The target is the bacterial glycine cleavage system H protein.

Target sequence: MIFDFPKKFRFADSHEYACPEGDLVRIGISAFAVDQLGDIVFVDLPGIGTLLEQGISFGSVESVKAVEDMNAPIGGEVLQINESVLNSPEELQNDPHGEGWLLLVKPSDASQLDKLMSSEIYSEKVSSK

Starting minibinder sequence: MSVIEQQEILLRKIDAQIAALKELRERIDNPEIQRLIDHLERARGMAAGKYRGDKRFLHYLRLLVELTGDRIRELQ

Predicted complex (target, then binder):
């Protein structure tokens, strides 16, 4: 139940993260979200060129127990998707903050990152006690 | 047998499960029943559209049908 959230990540209330990489933003879901889902069996991602809107569902994670929609932590154009995760969802399960990334996005408005939680605030929010 | 043909078999099972859940919904006041119906209907739409013929989605459909079948037996 102890999670390590990288300091450069910004987090949505719905557990998606955004990591700035130059002019682009890498998107995934947090280790806490992955832990809550259990065994992940399918990941639904949008195609390259899709326009995301902050807070709007862009895809889903299907587990043995549940289906959870993923909401865009930032708006923008999808430039890359992680095909490795689509082929092997266990990569999302095993390394959500690294190899389990989902999208690379060109943000429409980089200031939207300011609406997201720091890793410290997010860590406090998902911690029990 | 092709992925599409295998998906069609699973979709017929999903239709039967939806019908069974709708009958249970009339007899049992359990919000899980509607959640199961919604989940099956979502998967049916994905199989008819974006993931038609997709082998990874076929694997997911098999698991969904199996787990839903178990849950329906428990609810009866």
């Amino acid at each position: 139940m102890i999670f390590d959230f990288p300091k450069k990540f910004r987090f949505a209330d719905s557990h998606e993260y955004a990591c700035p990489e130059g002019d682009l933003v890498r998107i995934g879901i947090s280790a806490f979200a992955v832990d809550q889902l259990g065994d992940i069996v399918f990941v639904d991602l949008p195609g390259i060129g899709t326009l995301l809107e902050q807070g709007i569902s862009f895809g889903s994670v299907e587990s043995v127990k549940a289906v959870e929609d993923m909401n865009a932590p930032i708006g923008g154009e999808v430039l890359q998707i992680n095909e490795s995760v689509l082929n092997s969802p266990e990569e999302l399960q095993n390394d959500p903050h690294g190899e389990g990334w989902l999208l690379l996005v060109k943000p429409s408005d980089a200031s939207q990152l300011d609406k997201l939680m720091s890793s410290e605030i997010y860590s406090e929010k998902v911690s029990s006690k | 047998m092709s992925v599409i043909e295998q998906q069609e078999i699973l979709l017929r099972k999903i239709d039967a499960q939806i019908a069974a859940l709708k009958e249970l919904r009339e007899r049992i006041d359990n919000p899980e029943i509607q959640r199961l119906i919604d989940h099956l209907e979502r998967a049916r739409g994905m199989a008819a559209g974006k993931y038609r013929g997709d082998k990874r989605f076929l694997h997911y459909l098999r698991l969904l049908v199996e787990l839903t079948g178990d849950r329906i037996r428990e609810l009866q």

All structures and outcomes here are computed predictions, and none has been tested by experiment.

What does F57W, in the binder's third helix, do to the starting design?

Result: Predicted binding is about the same, so the start remains the running best. Like phenylalanine, tryptophan rests against the target's Phe42, and it also reaches Glu62. Binder Tyr60 gains a hydrogen bond while some packing is lost elsewhere, so the changes may cancel out.

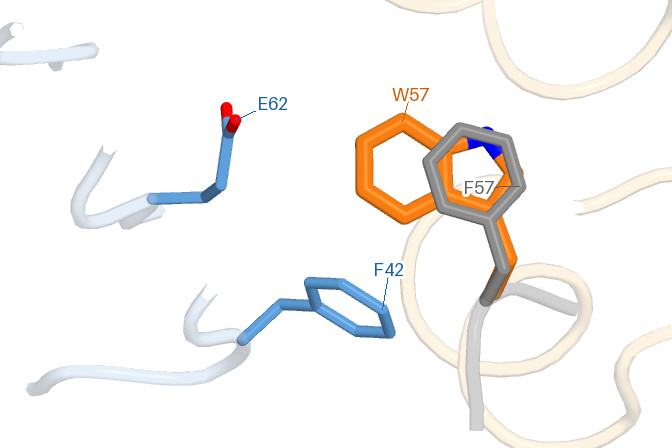
F57W beside target Phe42 and Glu62, with the old side chain in gray, the new one in orange and target residues in blue. These views use one predicted model apiece and draw its polar contacts as dashes; a bond that most other predictions lack is treated as absent in the text.

How does the mutant M46L/R56H/F57V compare with the start?

Result: It scores below the start and is dropped. Binder residue 46 shifts from target Asp44 to Phe42, which the smaller Val57 still touches. The new His56 bonds to the backbone of target Asn87 but lacks arginine's contacts with Leu86. No single swap can be blamed.

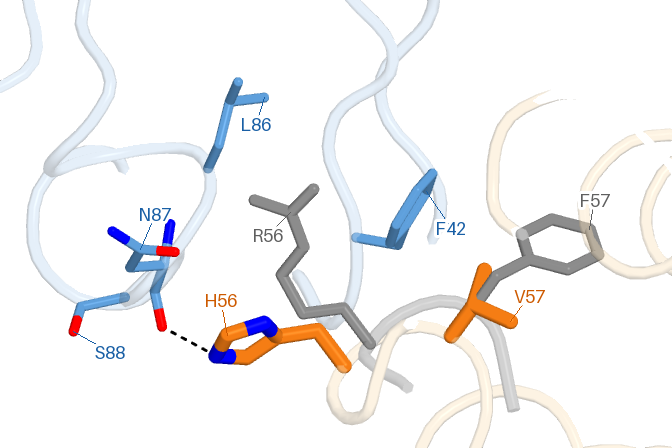
R56H and F57V near target Phe42, Leu86 and Asn87.

What happens with L67Y, farther along the third helix?

Result: Predicted binding is far stronger, and this mutant becomes the running best. Leucine touched only target Val64, whereas tyrosine lies against both Val64 and Lys65. Binder Leu64 now meets target Val64 too, and binder Tyr60 bonds to the backbone of target Ser63. The larger ring probably covers this target loop more fully.

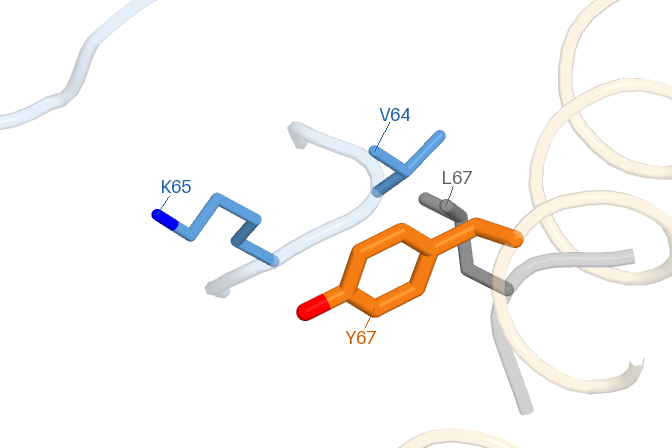
L67Y with target Val64 and Lys65.

With L67Y carried forward, how does H39R in the second helix fare?

Result: The mutant is predicted to bind worse and is set aside. In the running best, binder His39 hydrogen-bonds to the backbone of target Ser63 and nestles among Val64, Ala66 and Val67. Arginine keeps that bond but trades packing against Val64 for a bond to its backbone, suggesting that the compact ring's fit matters more than extra hydrogen bonding.

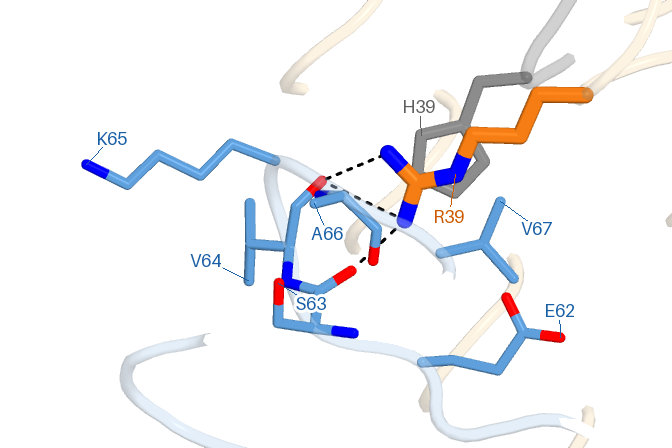
H39R beside the target stretch from Glu62 to Val67.

What is the effect of K50I, in the loop between the binder's second and third helices?

Result: The swap is predicted to impair binding, so lysine stays. Binder Lys50 forms a salt bridge with target Asp44 and a hydrogen bond to the backbone of Leu45. Isoleucine's hydrocarbon side chain can make neither and finds no lasting contact, which likely explains the decline.

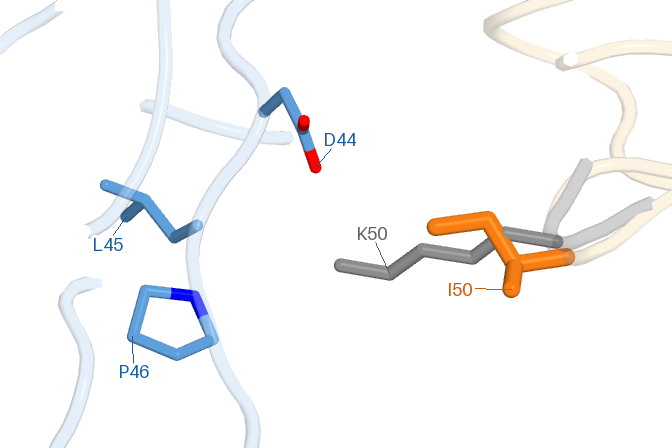
K50I near target Asp44, Leu45 and Pro46.

How does H39W compare with the running best?

Result: It scores far below, and the swap is not kept. Tryptophan touches target Lys65, Ala66 and Val67 but gives up histidine's bond to the Ser63 backbone and its contact with Val64. The bulkier ring seems unable to place its hydrogen-bond donor where this loop can use it.

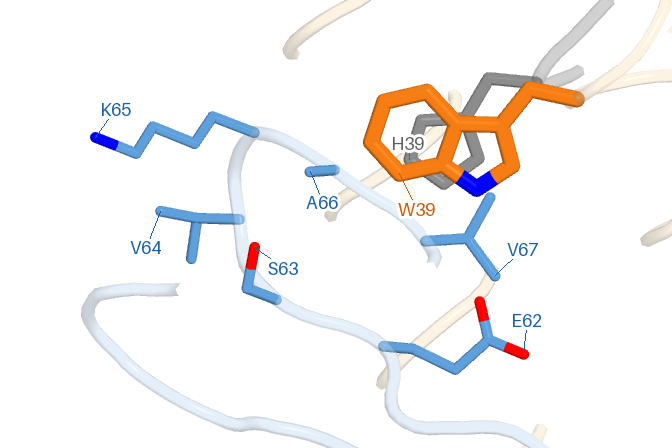
H39W alongside target residues Glu62 through Val67.

What comes of combining H39R/Y67K/R71F?

Result: Predicted binding is much weaker, and the running best stands. Binder Arg39 again lacks histidine's packing against target Val64. The new Lys67 only grazes that valine and loses target Lys65, while binder position 71 has no stable contact before or after. The drop exceeds that of H39R alone, plausibly because the tyrosine ring is gone, though that swap is not isolated.

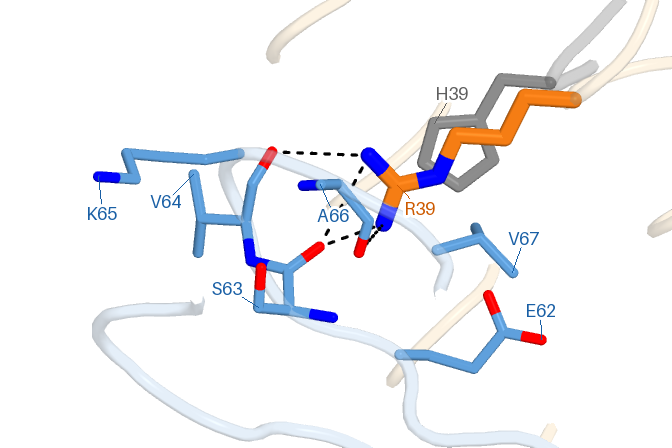
The H39R swap of this mutant, with target Glu62 through Val67.

Does L63F, in the third helix, change predicted binding?

Result: Binding is predicted to weaken, so leucine is retained. Binder Leu63 sits against target Val41, whereas phenylalanine only brushes Val41 and Val64. Both side chains are hydrophobic, so the difference probably lies in shape, with the flat ring fitting less closely.

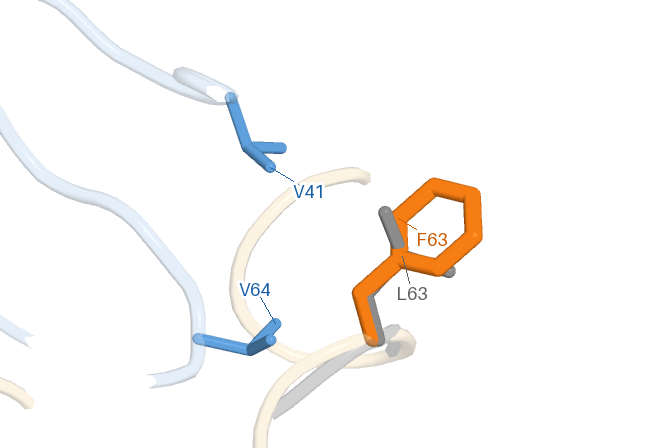
L63F with target Val41 and Val64.

Where does R42H, in the second helix, leave the design?

Result: It scores about level with the running best, which is unchanged. Binder Arg42 forms salt bridges with target Glu62 and Asp69, bonds to Ser60 and touches Val67. Histidine keeps the Val67 contact and both leans on and hydrogen-bonds to Glu62. The salt bridges appear dispensable when such contacts stand in for them.

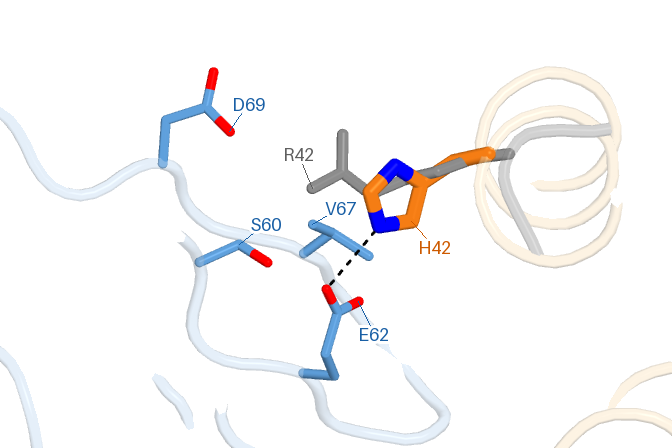
R42H among target Ser60, Glu62, Val67 and Asp69.

How does the third helix respond to R56Y/F57I/Y60F?

Result: This mutant is predicted to bind worse and is discarded. Binder Tyr56 keeps a hydrogen bond to target Asn87 but loses Leu86, and binder Ile57 still meets target Phe42. Without a hydroxyl, binder Phe60 loses the bonds to target Glu62 and the Ser63 backbone. That may contribute, but the swaps cannot be separated.

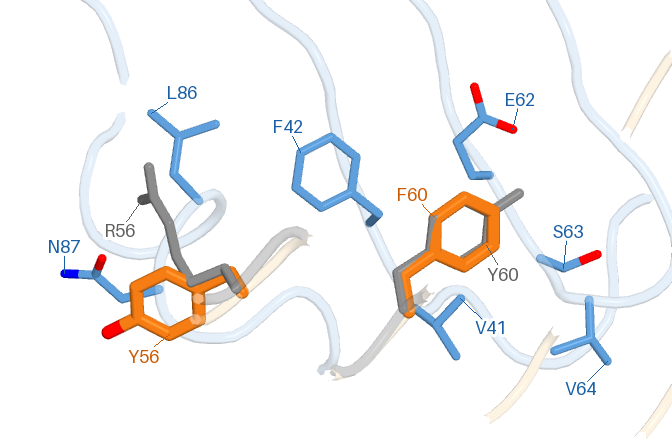
Y60F and R56Y with target residues including Phe42, Glu62, Ser63 and Asn87.

What follows from H59A/L63F/Y67L?

Result: The mutant scores far below the running best and is not kept. Binder residue 59 loses a faint contact with target Val41, although the new Phe63 does lie against Val41 and Val64. The restored Leu67 hardly reaches target Val64, and binder His39 loses much of its hold on the same loop. The outcome fits the earlier single swaps, which favored Leu63 and Tyr67 in the binder.

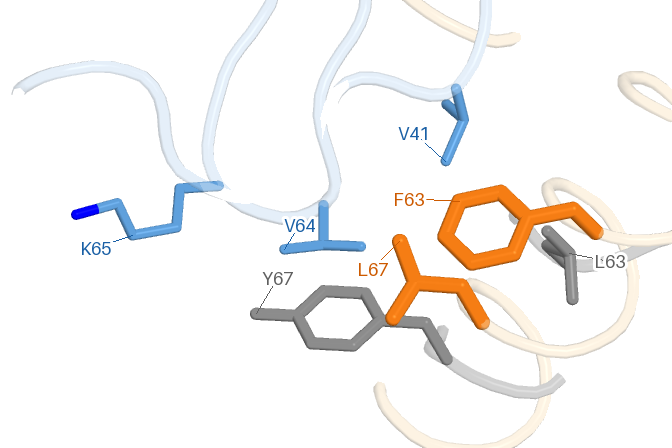
L63F and Y67L near target Val41, Val64 and Lys65.

How does R42I/Y51L/Y67L fare?

Result: It is predicted to bind far worse and is dropped. The mutant cannot be placed reliably on the target, so its contacts are unknown. The swaps remove the binder's Arg42 charge, its Tyr67 ring and its Tyr51, which lay against target Phe42 and Asp44 and hydrogen-bonded to the latter.

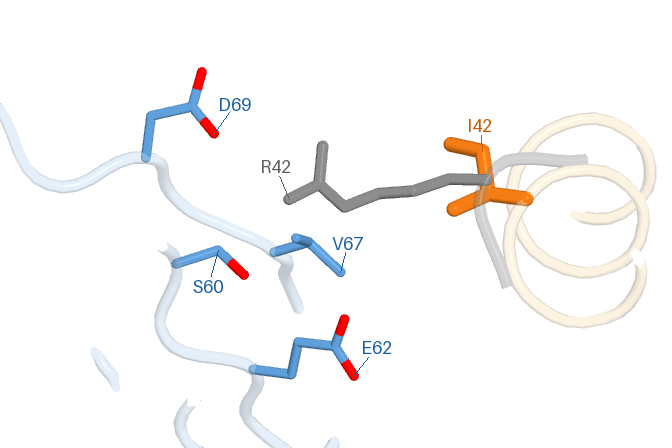
R42I with target Ser60, Glu62, Val67 and Asp69.

And what of R42Y/Y51L/D54Y?

Result: Predicted binding is again far weaker, with no dependable placement, and the running best holds. Binder Asp54 had only skimmed target Phe42. This mutant and the previous one share Y51L, hinting that the loop tyrosine matters, but both also replace binder Arg42, so the cause stays open.

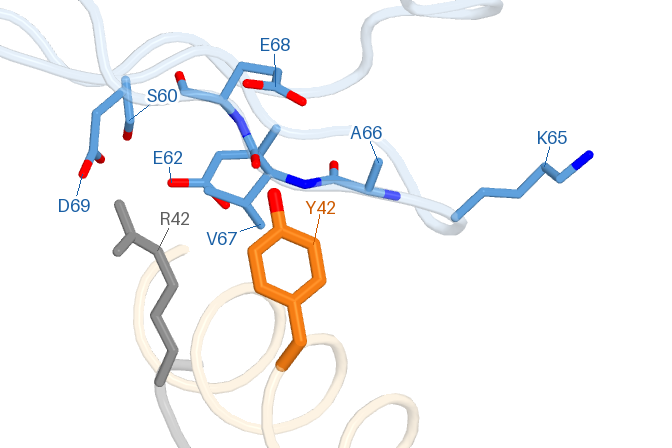
R42Y, with the mutant laid onto the earlier design's pose, near target Ser60, Glu62, Val67 and Asp69.

What does F57M do in the third helix?

Result: The swap is predicted to improve binding and joins L67Y in the running best. Methionine touches target Phe42 just as phenylalanine did, and binder Tyr60 loses its contacts with target Ser63, so the contacts do not explain the gain. A flexible side chain may simply settle against the target's ring more easily.

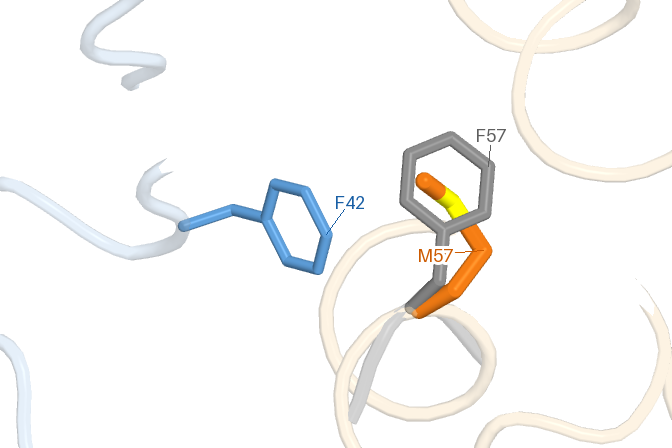
F57M beside target Phe42.

On this new background, what is the effect of M46K in the second helix?

Result: Predicted binding is essentially unchanged, and the swap is not adopted. Binder Met46 touched target Phe42 and Glu62, whereas lysine forms salt bridges with Asp44 and Glu62 and bonds to Ser60. Binder Arg42 meanwhile loses its links to target Ser60 and Glu62, so the lysine seems largely to take over a neighbor's partners.

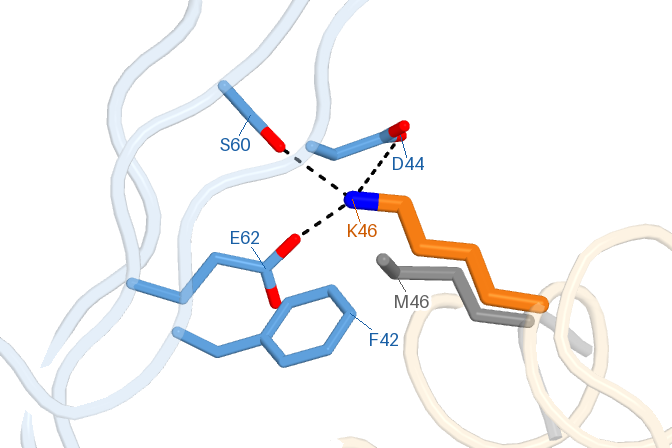
M46K among target Phe42, Asp44, Ser60 and Glu62.

How does the design respond to H39D?

Result: It scores far below the running best, so histidine stays. Aspartate keeps only a glancing contact with target Val67, losing the Ser63 backbone bond and the packing against Val64 and Ala66. A short, charged carboxylate is probably a poor match for these nonpolar side chains, and target Glu62 nearby may repel it.

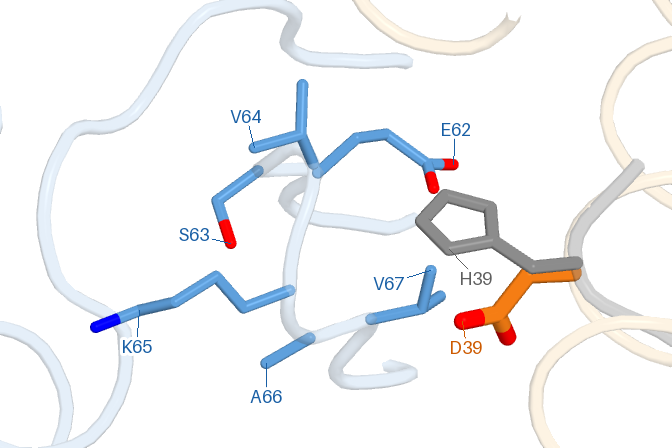
H39D beside target Glu62 through Val67.

What happens when the second helix carries L36M/A43V/M46K?

Result: The mutant is predicted to bind better and becomes the running best. Binder Lys46 again bridges target Asp44 and Glu62, the new Val43 lightly touches target Glu62 and Val67, and binder Tyr60 regains target Ser63. Binder residue 36 has no persistent target contact in either form. Since M46K alone made little difference, the gain presumably needs one or both other swaps, perhaps through subtle changes in helix packing.

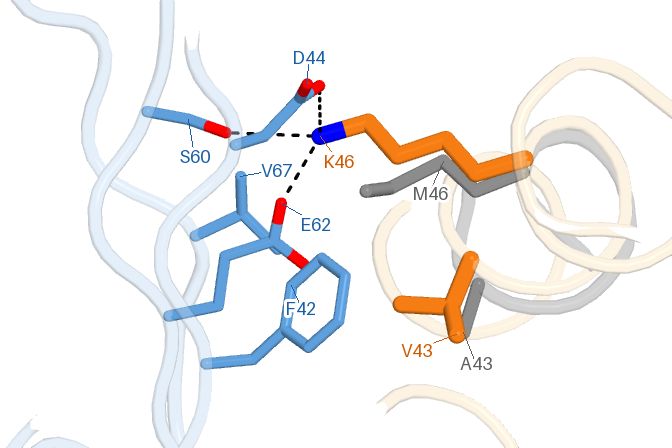
M46K and A43V with target Phe42, Asp44, Ser60, Glu62 and Val67.

How does R42P/L63F/L64S compare with that design?

Result: Predicted binding is far weaker, and the swaps are not kept. Proline loses arginine's contacts with target Val67 and Asp69 and may distort the second helix. Binder Phe63 and Ser64 make only marginal contact where the leucines rested on target Val41 and Val64. Any of these changes could contribute.

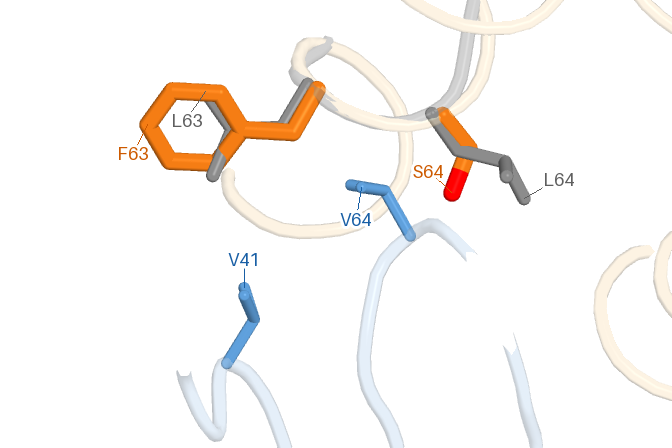
L63F and L64S near target Val41 and Val64.

The best design overall carries L36M/A43V/M46K/F57M/L67Y. It is predicted to bind far better than the start, and its interface is modelled with confidence.

Final sequence: MSVIEQQEILLRKIDAQIAALKELRERIDNPEIQRMIDHLERVRGKAAGKYRGDKRMLHYLRLLVEYTGDRIRELQ

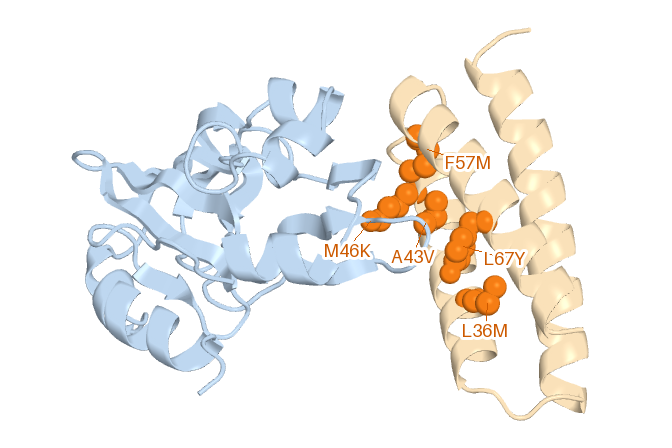
The final complex, with the target in pale blue, the binder in pale orange and side chains that differ from the start as orange spheres.

The predictions favor a binder that fits closely around the target's Ser63 to Val67 stretch. The clearest preferences are tyrosine at binder position 67, covering target Val64 and Lys65, and histidine at position 39, combining compact packing with a backbone hydrogen bond. The target's Val41, Phe42 and Val64 are met by hydrophobic, nonaromatic side chains in the binder's Leu63, Met57 and Leu64. Binder Tyr51, Arg56 and Tyr60 also surround target Phe42 while bonding to Asp44, Asn87 and Glu62 respectively, although these three and Leu64 were changed only in combinations.

Opposite the target's acidic Asp44, Glu62 and Asp69, the predictions favor positive or hydrogen-bonding side chains, most clearly the binder's Lys50. Binder position 42 accepts arginine or histidine, and Lys46 comes with a gain only alongside Met36 and Val43. They disfavor arginine, tryptophan or aspartate at binder position 39, isoleucine at 50, phenylalanine at 63 and a return to leucine at 67.